The target is 50S ribosomal protein L6, a component of the large subunit of the bacterial ribosome. Its site is a face of beta strands and their adjoining loops, and the binder is a nanobody.

Target sequence: MPKTKTFIATITPATIEKGDTTENVRYSKLPGATVQKRGRGGKMETITRTVMAFGRKNAAVANILRPGKPVVLECSFRGGMILIEGKGKATKAAKAA

Starting nanobody: QVQLVESGGGLVQAGGSLRLSCAASGYTFSIANMGWFRQAPGKEREGVAAMMLMYGFRLYADSVKGRFTISRDKGKNTVYLQMDSLKPEDTATYYCAAALDTGDDDDKKQWGQGTQVTVSS

A model of the two together, with the target as the first chain:
């Protein structure tokens, strides 16, 4: 099995849904989020996709996810969805300013 | 390739219940999501319920919320669809589907053969 690959993306939520799974995992769901990432060939591209964050990775980012606000995050693809794996550098730099 | 084996369809009176099951087999791939779609004659295939296996996250079509429950055997690639309070409009061929965890930005699905659910008045 391949190891999980991650990528840096700028995520702009459209709406944010929060809840717990029936297995008591806290999540944020971002349907229709704007995703700006590096595509094939290395060029920046913009797509629309459902983005999710679960558990401790959700806890790390839930307070910085807001509709309409772009945030730089580390992400992965899983089964047709994009999962948040952690914060990106630009988000940390913006807080320090 | 992942192979999906469905069972549990049949004929039932309105207000009745059925339980569908789907076991995934075939090795070499992780399955990210499993779920159920349905298609009635003359209609587009539509999603009914789905589960992200890693976290137990469940999704339902609005038309089945509160009546259908997706579940799984933990640690196995088997999902179930408990269908309660069945209505004639639930009549359709029900397909199990699995979204593979390829690590790439693709939407590959594997499909079962389908099982007929018929709800009479």
């Amino acid at each position: 099995m391949p190891k999980t690959k991650t990528f840096i993306a700028t995520i702009t939520p459209a709406t944010i849904e929060k809840g717990d799974t029936t297995e008591n995992v806290r999540y944020s769901k971002l349907p229709g989020a704007t995703v700006q990432k590096r595509g094939r060939g290395g060029k920046m591209e913009t797509i629309t996709r459902t983005v999710m964050a679960f558990g401790r990775k959700n806890a790390a980012v839930a307070n910085i996810l807001r509709p309409g606000k772009p945030v730089v995050l580390e992400c992965s693809f899983r089964g047709g969805m994009i999962l948040i794996e952690g914060k990106g550098k630009a988000t940390k730099a913006a807080k320090a300013a | 390739q992942v192979q999906l084996v469905e069972s549990g369809g049949g004929l039932v009176q309105a207000g009745g219940s059925l339980r569908l099951s789907c076991a995934a087999s075939g090795y070499t791939f992780s399955i990210a999501n499993m779920g159920w779609f349905r298609q009635a004659p003359g209609k587009e295939r539509e999603g009914v319920a789905a589960m992200m296996l890693m976290y137990g996250f469940r999704l339902y079509a609005d038309s089945v919320k509160g009546r259908f429950t997706i579940s799984r055997d933990k640690g196995k690639n088997t999902v179930y669809l408990q269908m309660d309070s069945l209505k004639p409009e639930d009549t359709a061929t029900y397909y199990c589907a699995a979204a593979l965890d390829t690590g790439d930005d693709d939407d590959k699905k594997q499909w079962g053969q389908g099982t007929q659910v018929t709800v009479s008045s």

Numbering runs sequentially along each chain, not by an antibody scheme. The nanobody's CDR2 loop covers target Thr21, Tyr27, Met52 and Phe54, while CDR3 reaches target Arg49, Phe77 and Arg78. All structures and outcomes here are computed predictions, untested by experiment. Each mutant is compared with the working design, the best so far, and its replacements are kept only if it improves on that design.

Q: Is any binding benefit predicted from S30V with Y55F?

A: None; the pair is a predicted liability. In CDR2, Phe55 still rests on target Phe54 and adds Leu83, but lacks Tyr55's hydrogen bond to Thr21. Val30 loses a faint CDR1 contact, so either replacement could be responsible.

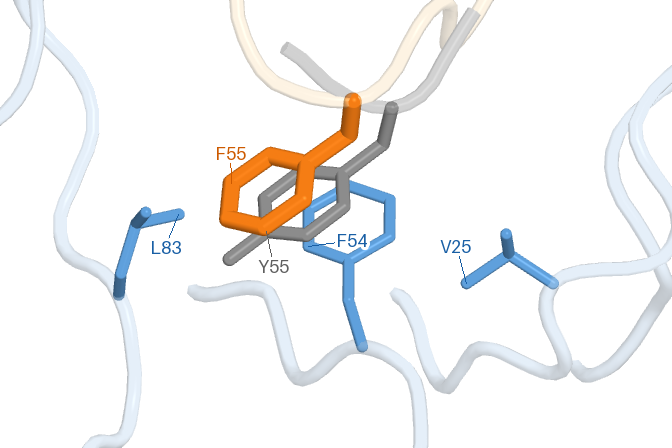
Y55F, with the old side chain gray, the new one orange, and target Val25, Phe54 and Leu83 blue. Each close-up shows one of several predicted models, with close polar atoms joined by dashes; the description keeps to bonds found in a majority of the models.

Q: Is modelled complex formation favoured or disfavoured by Y55R with G56A?

A: Disfavoured, and the mutant cannot be placed reliably. Arginine may be a poor substitute for the ring against target Phe54, or alanine may crowd the nearby target loop.

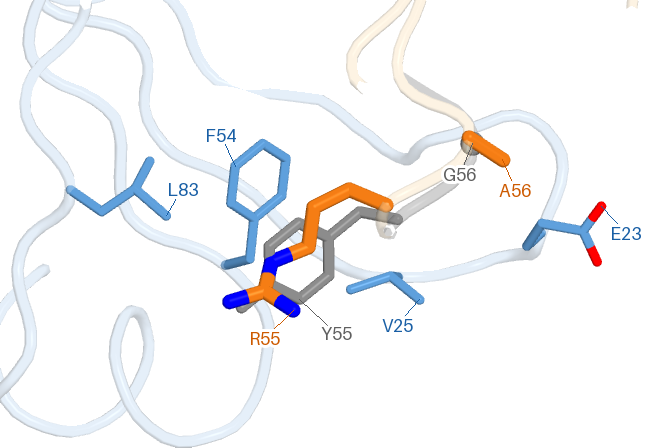
Y55R and G56A near target Glu23, Val25, Phe54 and Leu83.

Q: Are G56R and G103W tolerated without loss of predicted affinity?

A: No, much is lost, and no dependable pose emerges. Gly56 grazes target Thr21 to Glu23, and CDR3's Gly103 grazes Phe77. One or both may need to stay small or flexible.

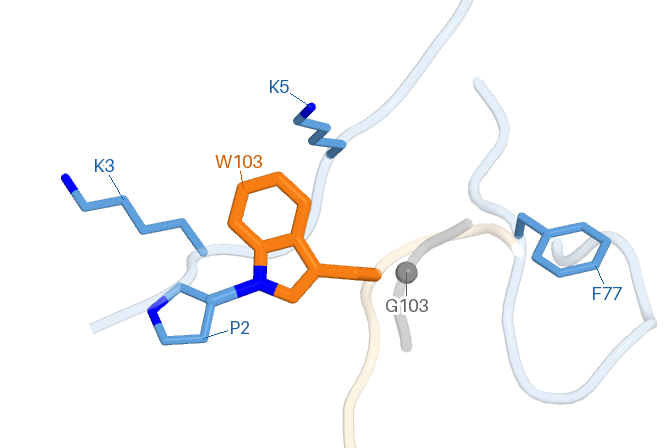
G103W near target Pro2, Lys3, Lys5 and Phe77.

Q: Is the D105N, D107G mutant predicted to bind more tightly than the working design?

A: No, less tightly. In CDR3, neutral Asn105 stays against target Phe77 but gives up the salt bridge to Arg49, a plausible cause. Binder position 107 only brushes target Gly80 either way.

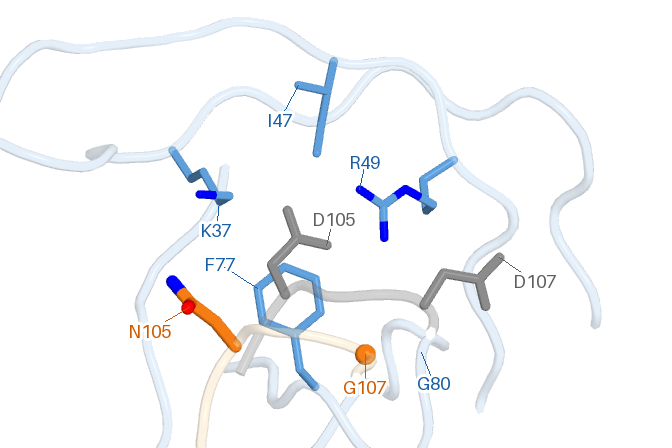
D105N and D107G near target Arg49, Phe77 and Gly80.

Q: Should I expect F57K with L59I to boost binding?

A: No, expect a steep decline. CDR2's Phe57 nestles among target Thr21, Tyr27, Met52 and Phe54, whereas Leu59 hardly reaches Lys29. The mutant's pose is uncertain, but a charge probably suits this largely nonpolar patch poorly.

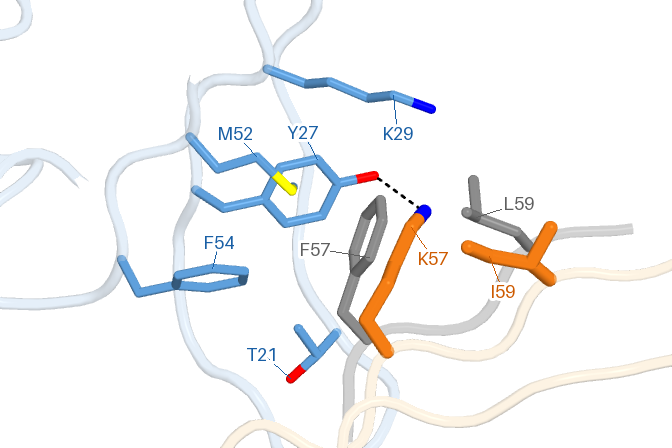
F57K and L59I near target Tyr27, Lys29, Met52 and Phe54.

Q: Is there any computed binding benefit from F57R with D105Y?

A: None; they are a large liability and leave no trustworthy pose. The binder loses both the Phe57 ring and the acid paired with target Arg49, and their costs cannot be separated.

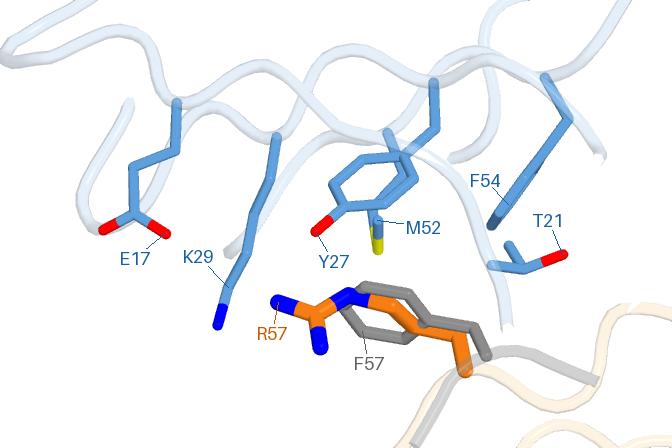
F57R near target Thr21, Tyr27, Met52 and Phe54.

Q: Do S30D and F57V favour or disfavour the predicted complex?

A: They disfavour it, and its geometry is unresolved. Binder Ser30 is peripheral, so the likelier cause is that valine, though nonpolar, is too short to cover Phe57's patch.

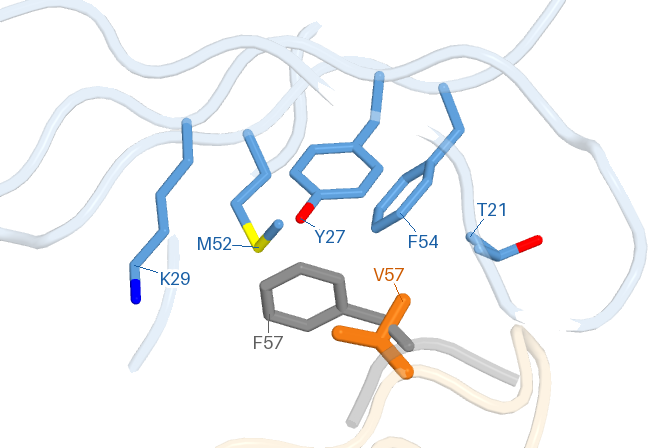
F57V near target Thr21, Tyr27, Met52 and Phe54.

Q: Is F57Y tolerated without loss of predicted affinity?

A: Yes, and predicted affinity even improves. The ring keeps its place on target Thr21, Tyr27, Met52 and Phe54 and gains a hydrogen bond to Lys29. The added hydroxyl appears to suit the patch's polar rim, and F57Y joins the working design.

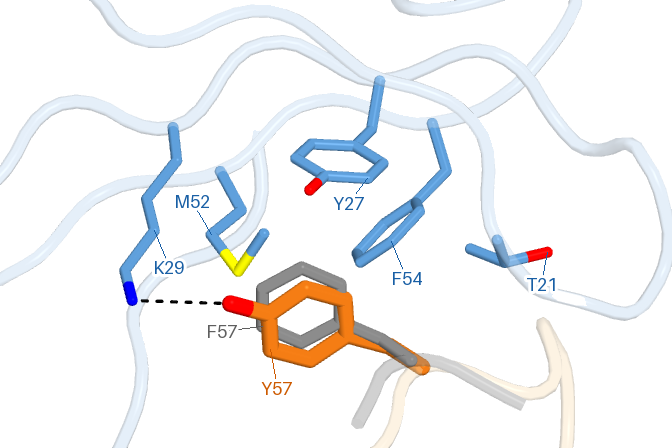
F57Y near target Thr21, Tyr27, Lys29, Met52 and Phe54.

Q: Does the M52Y, D107P mutant bind more tightly in the model than the working design?

A: Yes, more tightly as modelled, and both replacements are kept. The binder's Met52 lies against target Phe54, Met81 and Leu83; Tyr52 instead meets Met81 and Gly79, hydrogen bonding to the glycine's backbone. Pro107 settles on target Gly79 and Gly80, and Tyr57 leans on Lys29. Together these gains seem to outweigh the salt bridges lost from binder Asp104 and Asp105 to target Lys5 and Arg49.

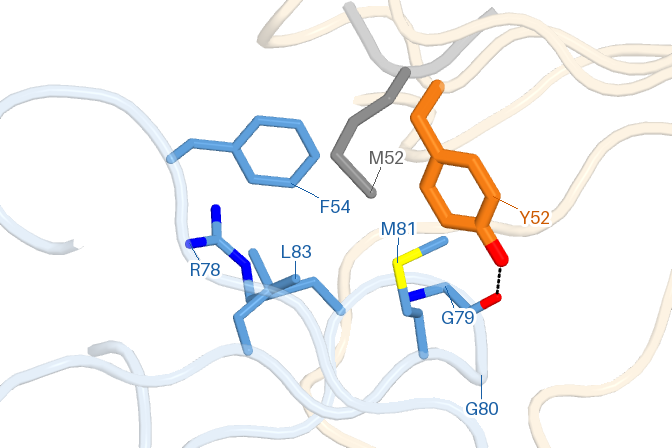
M52Y near target Phe54, Gly79, Met81 and Leu83.

Q: Should I expect stronger binding from N33H, Y55M and P107N?

A: No, expect a large decline. CDR1's His33 preserves the hydrogen bond to target Gly79, but Met55 lacks the one to Thr21, and Asn107 leaves the target glycines for Arg49. The nanobody shifts, parting Tyr52 from target Gly79 and Tyr57 from target Tyr27, so the damage probably extends beyond the replaced residues.

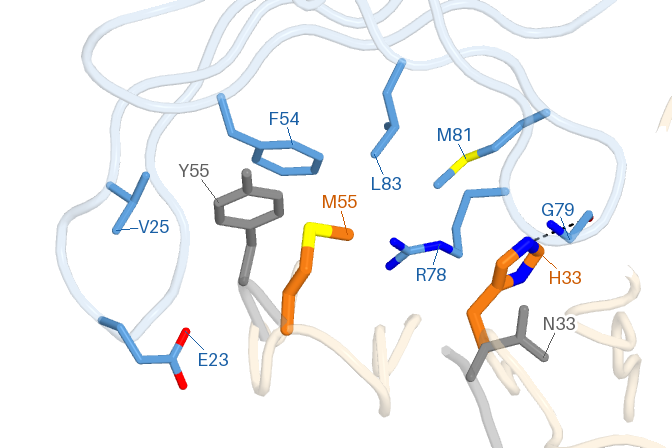
Y55M and N33H near target Phe54, Gly79 and Leu83.

Q: Is any binding benefit predicted from A32G with D104E?

A: None; they are a predicted liability. Glu104 pairs with target Lys5 and Asp105 regains Arg49. However, Pro107 leaves the target glycines, Tyr57 stops leaning on Lys29, and Gly32 loses a marginal CDR1 contact. Extra salt bridges apparently do not compensate.

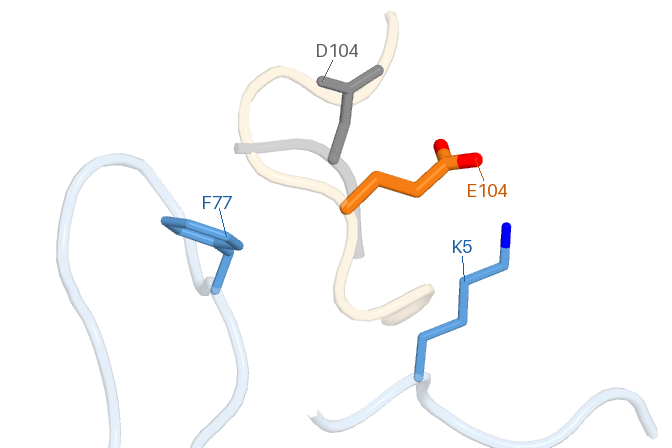
D104E near target Lys5 and Phe77.

Q: Is modelled complex formation favoured or disfavoured by Y57K with D104T?

A: Strongly disfavoured, with no reliable placement. Binder Asp104 only skims the target, so suspicion falls on Lys57, which removes the ring and would bring positive charge near target Lys29.

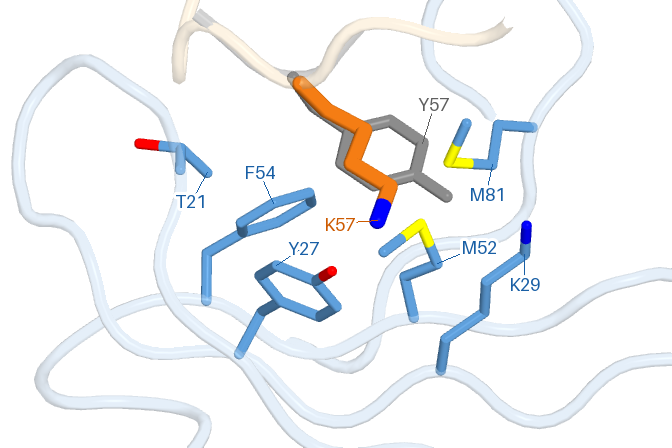
Y57K laid onto the working design's pose, near target Tyr27, Lys29 and Phe54.

Q: Is D105W tolerated without loss of predicted affinity?

A: No, predicted affinity falls. Tryptophan spreads across target Lys37, Ile47, Arg49, Phe77 and Ile82, but Asp105's hydrogen bond to Arg49 disappears and Pro107 slips off Gly80. A small acid seems to suit this partly basic surface better than bulk does.

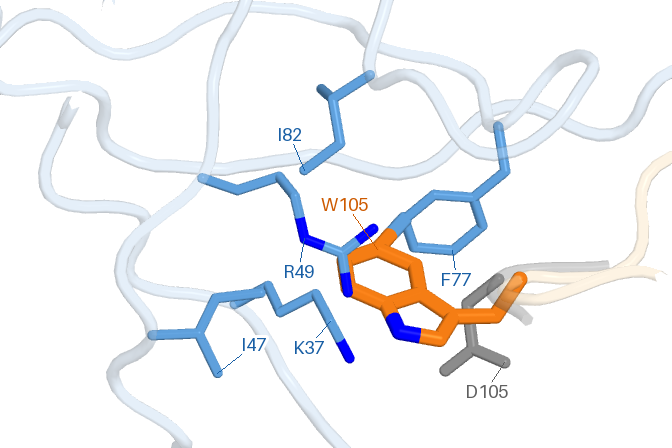
D105W near target Lys37, Ile47, Arg49, Phe77 and Ile82.

Q: Is the A99D, D104E, D106P mutant predicted to bind more tightly than the working design?

A: Yes, more tightly, and all three CDR3 replacements carry forward. Asp99 sits more fully on target Gly79 than alanine does, Glu104 just brushes Phe77, and Pro106 makes no lasting contact. Asp105 recovers its salt bridge to target Arg49, while Tyr57 loses its packing against Lys29. Proline may steady the loop, but no single replacement can be credited.

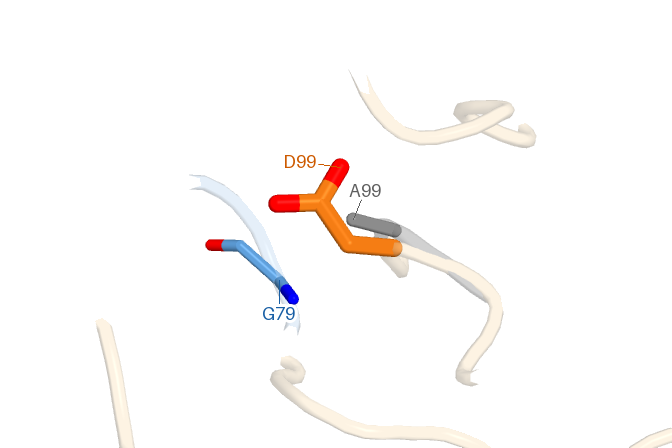
A99D beside target Gly79.

Q: Should I expect Y57F, G103D and E104D to boost binding?

A: No, expect a sharp drop. Phe57 covers the same patch but cannot hydrogen bond to target Lys29, and a new backbone bond from Gly56 to target Thr22 does not rescue it. Binder Asp103 and Asp104 scarcely reach the target, though they may contribute.

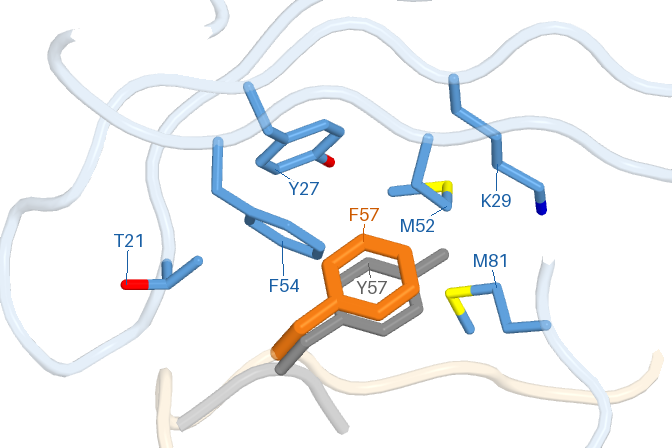
Y57F near target Tyr27, Lys29, Phe54 and Met81.

Q: Is there any computed binding benefit from Y57L?

A: None; it is a major liability. Leucine still meets target Thr21, Tyr27, Met52 and Phe54, but offers neither a flat ring nor a hydrogen bond to Lys29. This lone replacement suggests that nonpolar contact is not enough here.

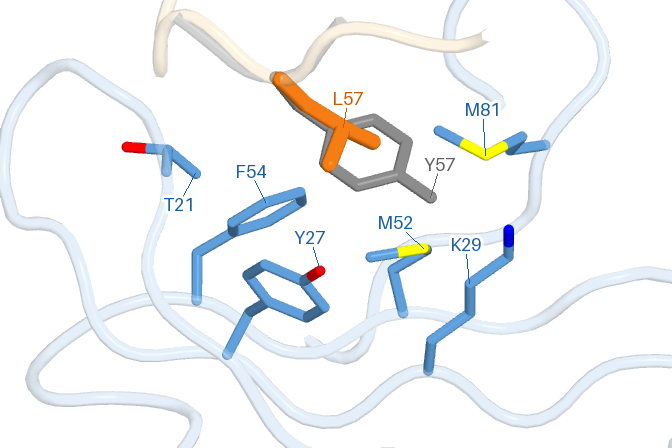
Y57L near target Thr21, Tyr27, Lys29, Met52 and Phe54.

Q: Does D99T favour or disfavour the predicted complex?

A: Neither; formation is about the same, so Asp99 stays. Threonine rests on target Gly79 just as aspartate does, which suggests that this contact needs no charge.

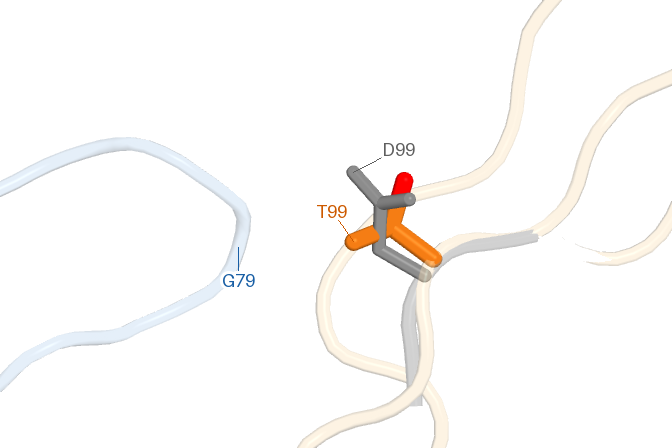
D99T beside target Gly79.

Q: Is R58K tolerated without loss of predicted affinity?

A: Yes, with predicted affinity essentially unchanged. Either long, basic side chain lies against target Thr22 from CDR2, and they appear interchangeable. The working design keeps Arg58.

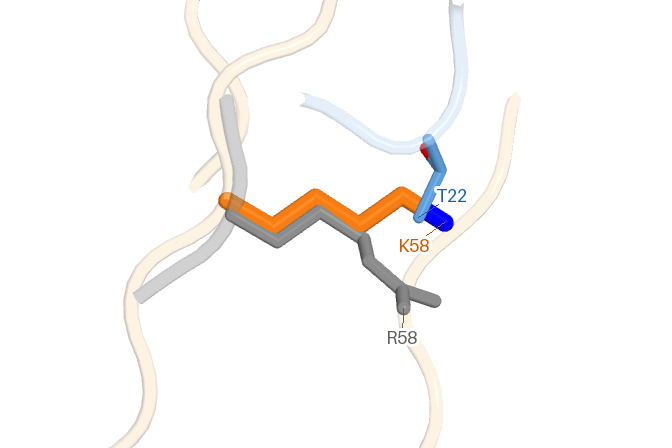
R58K beside target Thr22.

Q: Is the S30F, N33G, Y57N mutant predicted to bind more tightly than the working design?

A: No, far less tightly, and no convincing pose is found. Binder Ser30 has no stable contact to lose. Removing the Asn33 side chain beside target Gly79 and the Tyr57 ring probably matters more, though their shares are unknown.

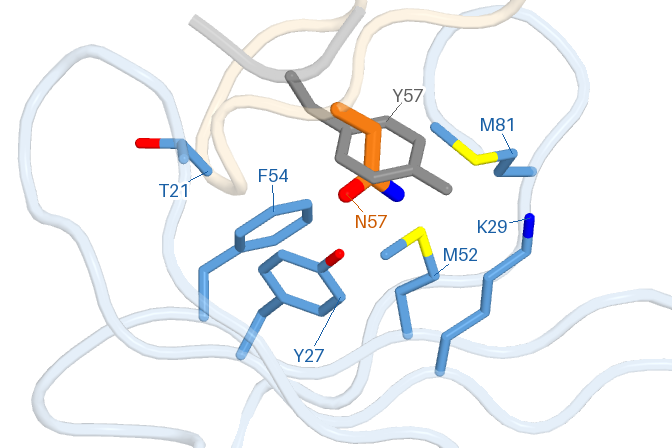
Y57N laid onto the working design's pose, near target Tyr27, Lys29 and Phe54.

The best design overall carries M52Y, F57Y, A99D, D104E, D106P and D107P. It is predicted to be far better than the start, with a confidently modelled interface.

Final nanobody: QVQLVESGGGLVQAGGSLRLSCAASGYTFSIANMGWFRQAPGKEREGVAAMYLMYGYRLYADSVKGRFTISRDKGKNTVYLQMDSLKPEDTATYYCAADLDTGEDPPKKQWGQGTQVTVSS

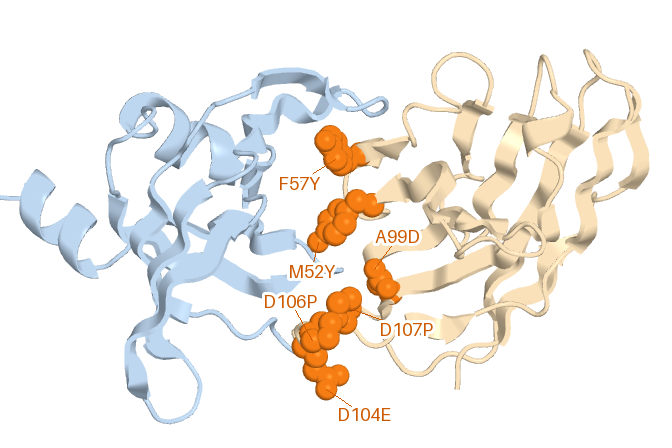
The final complex, target pale blue and binder pale orange, with side chains that differ from the start as orange spheres.

The predictions favour, most clearly, tyrosine at binder position 57, with its ring on target Thr21, Tyr27, Met52 and Phe54 and a hydrogen bond to Lys29. They also favour keeping Tyr55 against target Thr21 and Phe54. Around the target's Gly79 and Gly80 loop, the preferred combination is Asn33 for a hydrogen bond, Pro107 for close packing and Tyr52 on neighbouring Met81, although the evidence for these and for Tyr55 comes from grouped replacements.

At the edges, the preferred design pairs binder Asp105, Asp101 and Arg72 with target Arg49, Arg78 and Glu23, though only Asp105 is tested by replacement. Binder position 99 accepts aspartate or threonine, and 58 accepts arginine or lysine. The predictions argue against basic or nonaromatic side chains at 57, bulk at 105, and gaining salt bridges at the expense of packing on the target's glycine loop.